Q: The target is PurS, a subunit of bacterial phosphoribosylformylglycinamidine synthase, with this sequence: MKKYSVRVYVTLRASVLDTAGTAVESGLHQLGYEGVEGVRIGKYIELSLRAESQEKAEADLHEMCDKLLSNPVIENYRFELNPVEA

The starting design is a 94-residue minibinder: SGEVLRLLRRFKREFMRAAKRDDLDRAREAIRNFADELSPEYAEMLAAHLSNFYDLLDFQERMGDELKEEILEEMEKKFDNMEEALRNYIKENQ

Here is the predicted structure of the unmutated complex.
Amino acid sequence: MKKYSVRVYVTLRASVLDTAGTAVESGLHQLGYEGVEGVRIGKYIELSLRAESQEKAEADLHEMCDKLLSNPVIENYRFELNPVEA
Amino acid sequence: SGEVLRLLRRFKREFMRAAKRDDLDRAREAIRNFADELSPEYAEMLAAHLSNFYDLLDFQERMGDELKEEILEEMEKKFDNMEEALRNYIKENQ
């Protein structure tokens, strides 16, 4: 078993209206940051994963994202993993 | 342990019926009622799963009839995933 440090990034699909992002953009404009455009809010998840190989770890991460960490109908995900010493 | 699986099946039935009829308030109520019937241990274990249903209902509300069949299909998949997690938990801890 090898251990991996993982960063998961979950964001709304471009076609999905992000009302929280729009509200943040408006708030920033009211504070004087008029150059802000297109605020999008997503989820950032850090985890550790033990797997037999990086290939297996990536397969498991895809399943985890599809099953629990995201709703693929409305969200995209990507992840970065790095081996770590046990 | 058979009781929590029975509660999940009732929740799924009530939730999906409401979601199919676009009765989103009743669908949200089904989530609350299910969560309220869970022990603290089960409620904590299922919290992330239940959050996904609120997100899907919010998306359905924004999209109207667009992508409705795809949203309902995702809801079915999320119920399958939640049942799998529950069954595994029961097997490993009881």

How does it sit on the target?

A: All structures and outcomes here are computed predictions, not laboratory measurements. The binder uses helices 3 and 4. On helix 3, A48 and H49 rest against target L68, while N52 hydrogen-bonds to that residue's backbone. Binder N52 and L56 lie against target N71, binder F59 meets target V16 and I74, and binder D55 sits near the similarly charged target E75.

On helix 4, E74 touches target V73. Binder K78 hydrogen-bonds to the target backbone at D66 and S70, binder N81 does so at K67, and binder E84 forms a salt bridge with that same lysine.

Q: What does the binder mutation N52→Y do?

A: It is predicted to destabilize the complex. Asparagine bonds to the backbone of target L68, whereas the mutant has no reliable placement. A bulky ring may be unable to reproduce that close polar contact.

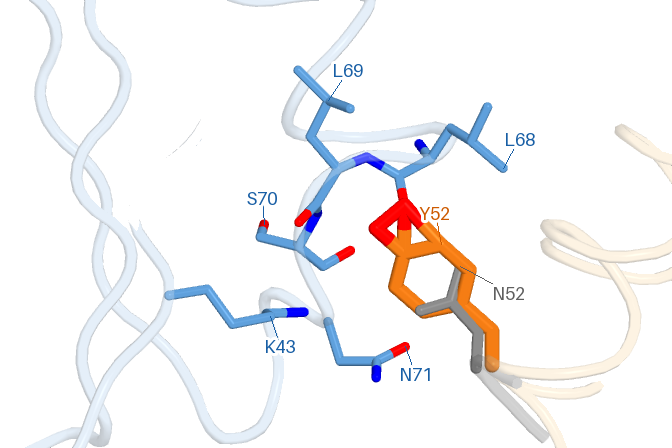
Binder N52→Y, with the old side chain gray, the new one orange, and target K43, L68, L69, S70 and N71 blue. The close-ups each come from a single predicted structure, whose polar contacts are dashed; a bond that most other predictions lack is treated as absent in the text.

Q: And E70→P, in helix 4?

A: It is predicted to be tolerated, leaving the start as the running best. Both side chains only graze target V73. Binder N52 gains a backbone hydrogen bond to target N71, without evident benefit.

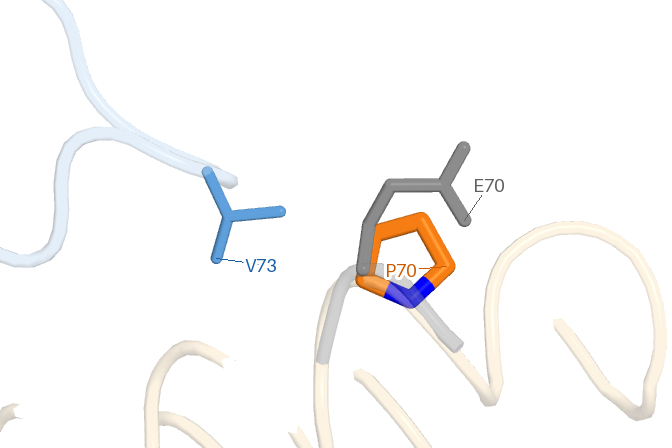
Binder E70→P beside target V73.

Q: What about E70→V?

A: This is predicted to be severely damaging. The mutant cannot be placed with confidence, and the glutamate's faint contact with target V73 does not explain why.

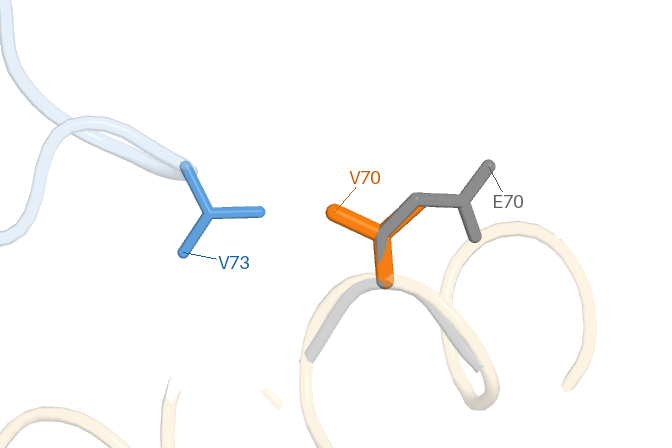
Binder E70→V, laid onto the earlier design's pose, near target V73.

Q: How does R62→L in helix 3 fare?

A: It is predicted to make little difference and is not kept. Arginine brushes target V16 and L17, and leucine brushes only L17, so neither seems to contribute much.

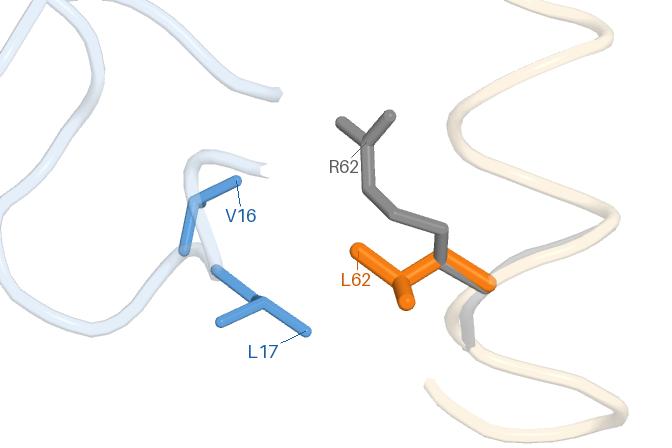
Binder R62→L with target V16 and L17.

Q: What happens with N52→S?

A: Serine is predicted to be damaging, and no dependable docking emerges. Though polar, it may be too short to both reach the backbone of target L68 and lie against target N71, as asparagine does.

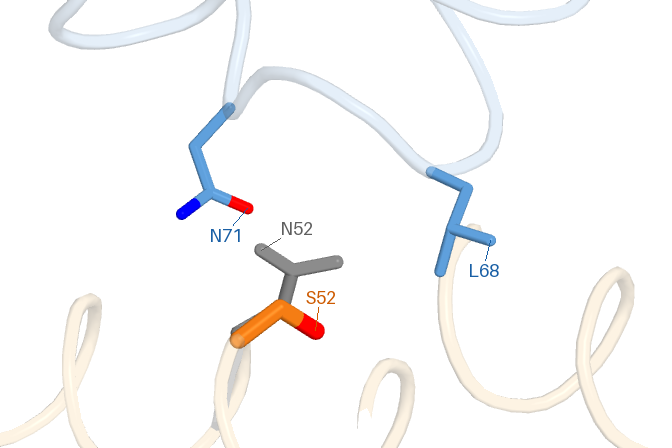
Binder N52→S with target L68 and N71.

Q: Suppose A48→S, H49→A, F59→Y and E84→D come together?

A: The set is predicted to destabilize the complex. It alters the side chains facing target L68, V16 and I74 and shortens the acid paired with target K67. The new contacts are uncertain, and no single mutation can be blamed.

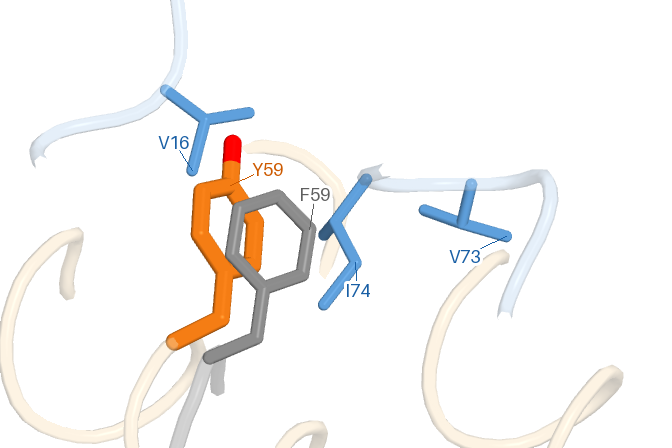
Binder F59→Y with target V16, V73 and I74.

Q: What does E70→F give?

A: A large predicted destabilization, with no trustworthy arrangement of the two chains. Glutamate hardly meets target V73, so the contacts offer no clear cause.

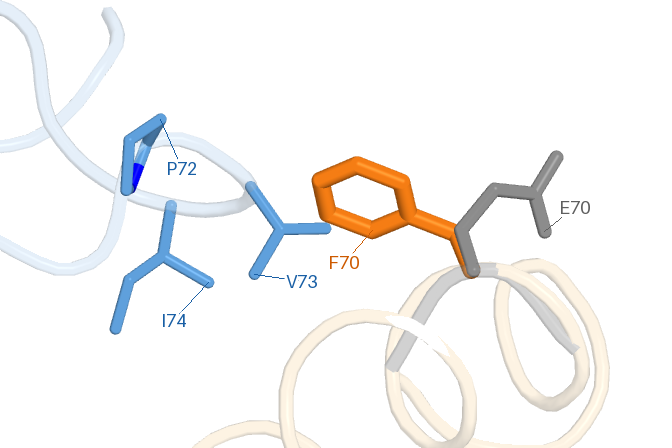
Binder E70→F, overlaid on the earlier design's pose, with target P72, V73 and I74.

Q: And K78→N, in helix 4?

A: That mutant is predicted to be damaging. Lysine reaches the backbone of target D66 and S70 while lying along K67 and N71; with asparagine, the placement is unresolved. Backbone carbonyls near the end of a helix suit a positive amine, and asparagine probably lacks the necessary reach and charge.

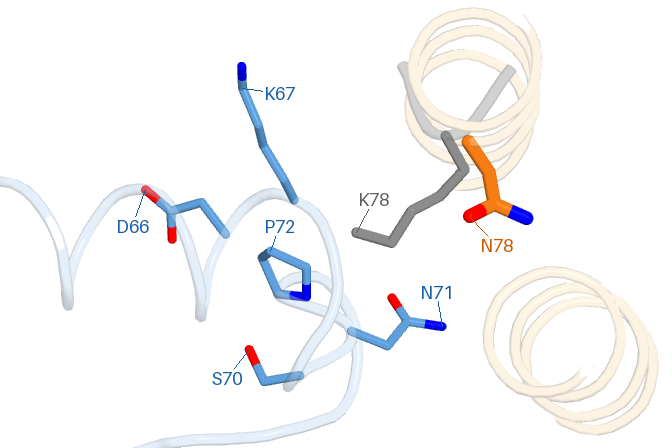
Binder K78→N with target D66, K67, S70, N71 and P72.

Q: How about E84→Q?

A: It is predicted to be tolerated, but is not carried forward. The salt bridge to target K67 disappears and glutamine finds no lasting partner, suggesting that this charge pair adds little.

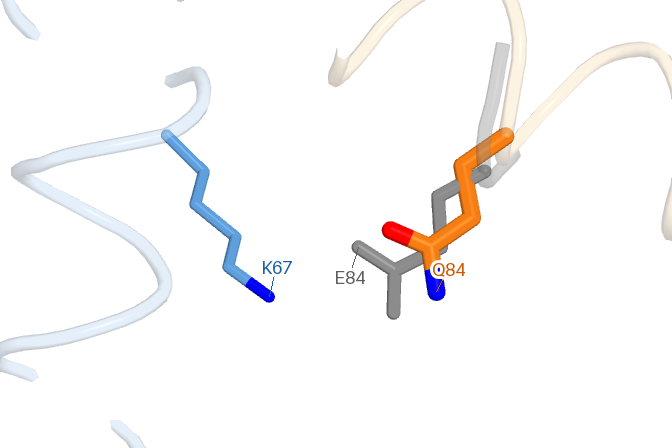
Binder E84→Q beside target K67.

Q: What of H49→D, D55→A, L56→K and F59→I, all in helix 3?

A: Together they are predicted to be highly damaging, and the binder has no settled position. Removing the acid near target E75 comes with new charges where the binder met target L68 and N71, and a new shape facing V16 and I74. Burying those charges could be costly, but the effects cannot be separated.

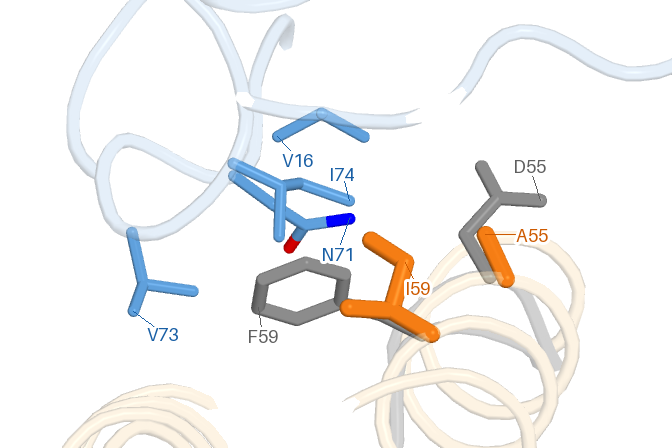
Binder F59→I and D55→A, laid onto the earlier design's pose, with target V16, N71, V73 and I74.

Q: What does I71→E do in helix 4?

A: It is predicted to destabilize the complex. Isoleucine only skims target V73, and the mutant's docking is uncertain, so contacts say little. A charge may be unwelcome in these nonpolar surroundings.

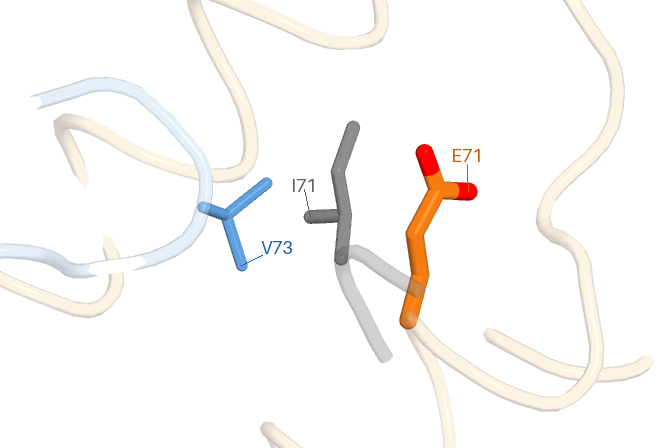
Binder I71→E near target V73.

Q: How does the combination of A48→M, D55→E, R62→A and E70→P fare?

A: It is predicted to be advantageous and becomes the running best. Binder M48 reaches target L69 as well as L68. Binder E55, one carbon longer than aspartate, remains near target E75 but now forms a salt bridge with K43, hydrogen-bonds to N71 and touches I74.

Binder A62 and P70 make only glancing contact. Elsewhere, binder N52 adds a backbone hydrogen bond to target N71, binder F59 meets target L12, and binder I71 settles against target V73. The longer reach at 48 and 55 is a plausible cause, though neither mutation is isolated.

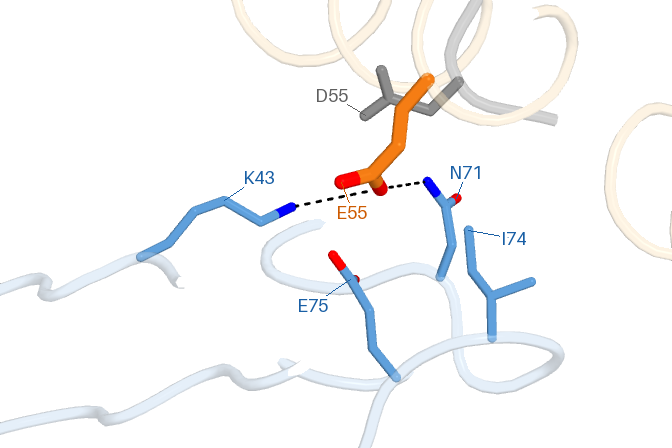
Binder D55→E with target K43, N71, I74 and E75.

Q: On that background, what does M48→F do?

A: It is predicted to stabilize the complex further and joins the running best. Both side chains contact target L68 and L69, so the partners alone do not explain the gain. The broad, rigid ring may cover those leucines more fully.

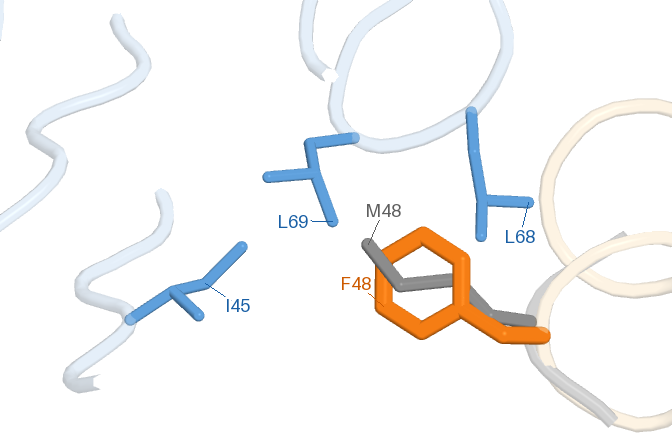
Binder M48→F with target I45, L68 and L69.

Q: And E55→G, A62→L, K78→E and E84→Y together?

A: This mutant is predicted to be very damaging and has no credible placement. Glycine removes the side chain that engaged target K43 and N71, and glutamate puts a negative charge where lysine bonded to the target backbone. Either could matter, but the changes at the lightly engaged positions 62 and 84 cannot be excluded.

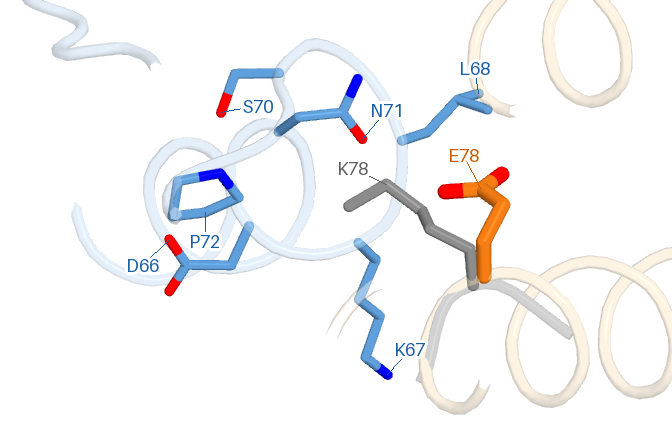
Binder K78→E, overlaid on the earlier design's pose, with target D66, K67, L68, S70, N71 and P72.

Q: What about N52→L?

A: Leucine is predicted to destabilize the complex greatly. It touches target L68 and N71 and keeps the backbone hydrogen bond to N71, but its side chain cannot bond to the L68 backbone. Contacts also lapse between binder F48 and target L69, binder E55 and target I74, and binder M63 and target L17. Asparagine therefore seems to help seat the whole helix.

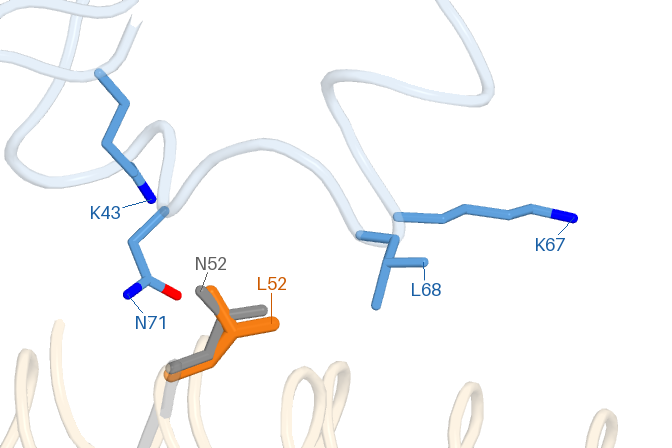
Binder N52→L with target K43, K67, L68 and N71.

Q: What happens with F59→A?

A: It is predicted to be strongly advantageous, giving a new running best. Phenylalanine touched target L12, V16 and I74, and alanine retains only I74. However, binder N52 gains another hydrogen bond to target N71, binder L56 reaches target I74, and binder A62 closes on target L17, although binder E55 leaves I74. The ring may have been holding its neighbors away from the target.

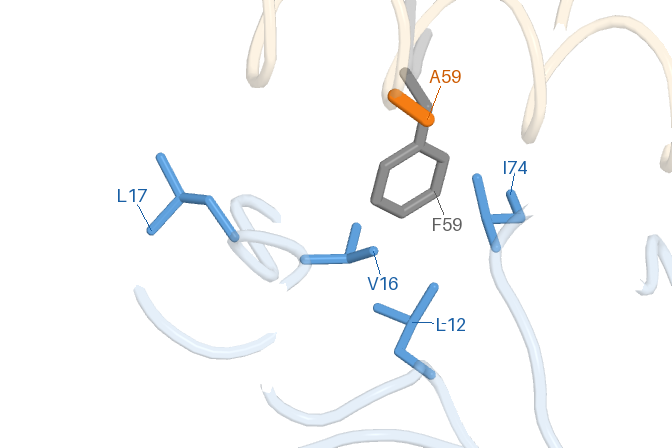
Binder F59→A with target L12, V16, L17 and I74.

Q: And A62→V?

A: Valine is predicted to be tolerated, with no real gain, so alanine stays. It keeps the contact with target L17 and adds T19, a reminder that extra contact need not improve a design.

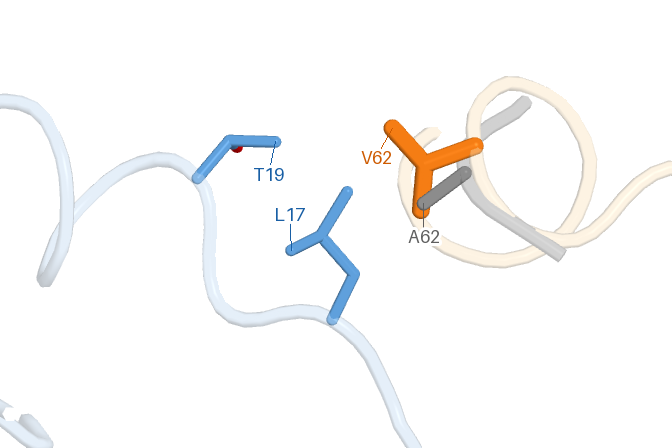
Binder A62→V with target L17 and T19.

Q: How does L56→S fare?

A: It is predicted to be severely damaging. Leucine lies against target N71 and I74, whereas serine offers only a hydrogen bond to N71, and binder N52 loses its hold on that residue. Helix 4 gains contacts with target K67, P72 and V73, but these apparently cannot replace the packing around leucine.

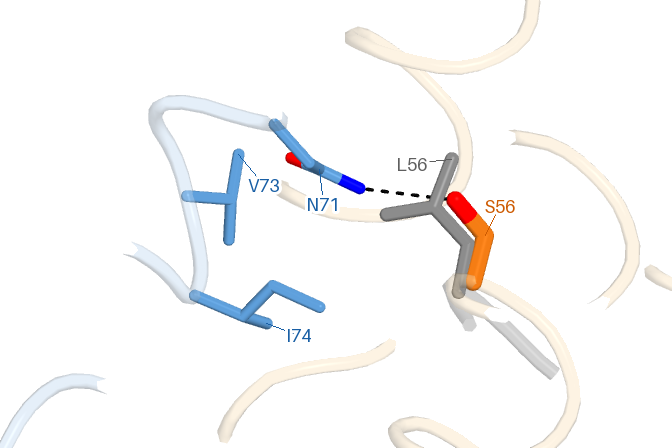
Binder L56→S with target N71, V73 and I74.

Q: Which design comes out best overall?

A: The one carrying A48→F, D55→E, F59→A, R62→A and E70→P. Its interface is modelled with confidence, and it is predicted to form a far more stable complex than the start.

Its sequence is: SGEVLRLLRRFKREFMRAAKRDDLDRAREAIRNFADELSPEYAEMLAFHLSNFYELLDAQEAMGDELKEPILEEMEKKFDNMEEALRNYIKENQ

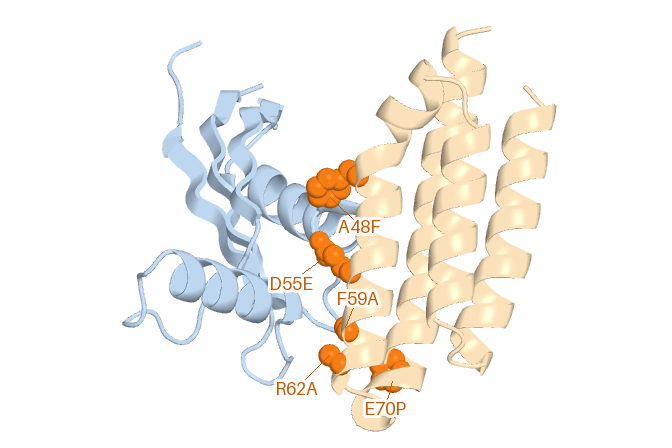
The whole final complex, with the target pale blue, the binder pale orange, and side chains that differ from the start as orange spheres.

Q: What does this target want from a binder?

A: The predictions favor nonpolar packing around well-placed hydrogen bonds, mainly along target D66 to I74. On binder helix 3, they favor a large hydrophobic residue at 48 against target L68 and L69, asparagine at 52 for the target's L68 backbone and N71, and leucine at 56 against target N71 and I74. Position 59 does best with the small alanine. Glutamate at 55 reaches target K43, though its own contribution is unproven. On helix 4, lysine is favored at 78 for bonding to the target backbone, alongside binder N81, which is never varied.

Binder positions 62 and 84 look more forgiving. The predictions argue against replacing N52, shortening L56 or K78, putting an acid at 71, or placing valine or phenylalanine at 70. They also favor judging a side chain by how it lets its neighbors sit, as well as by what it touches.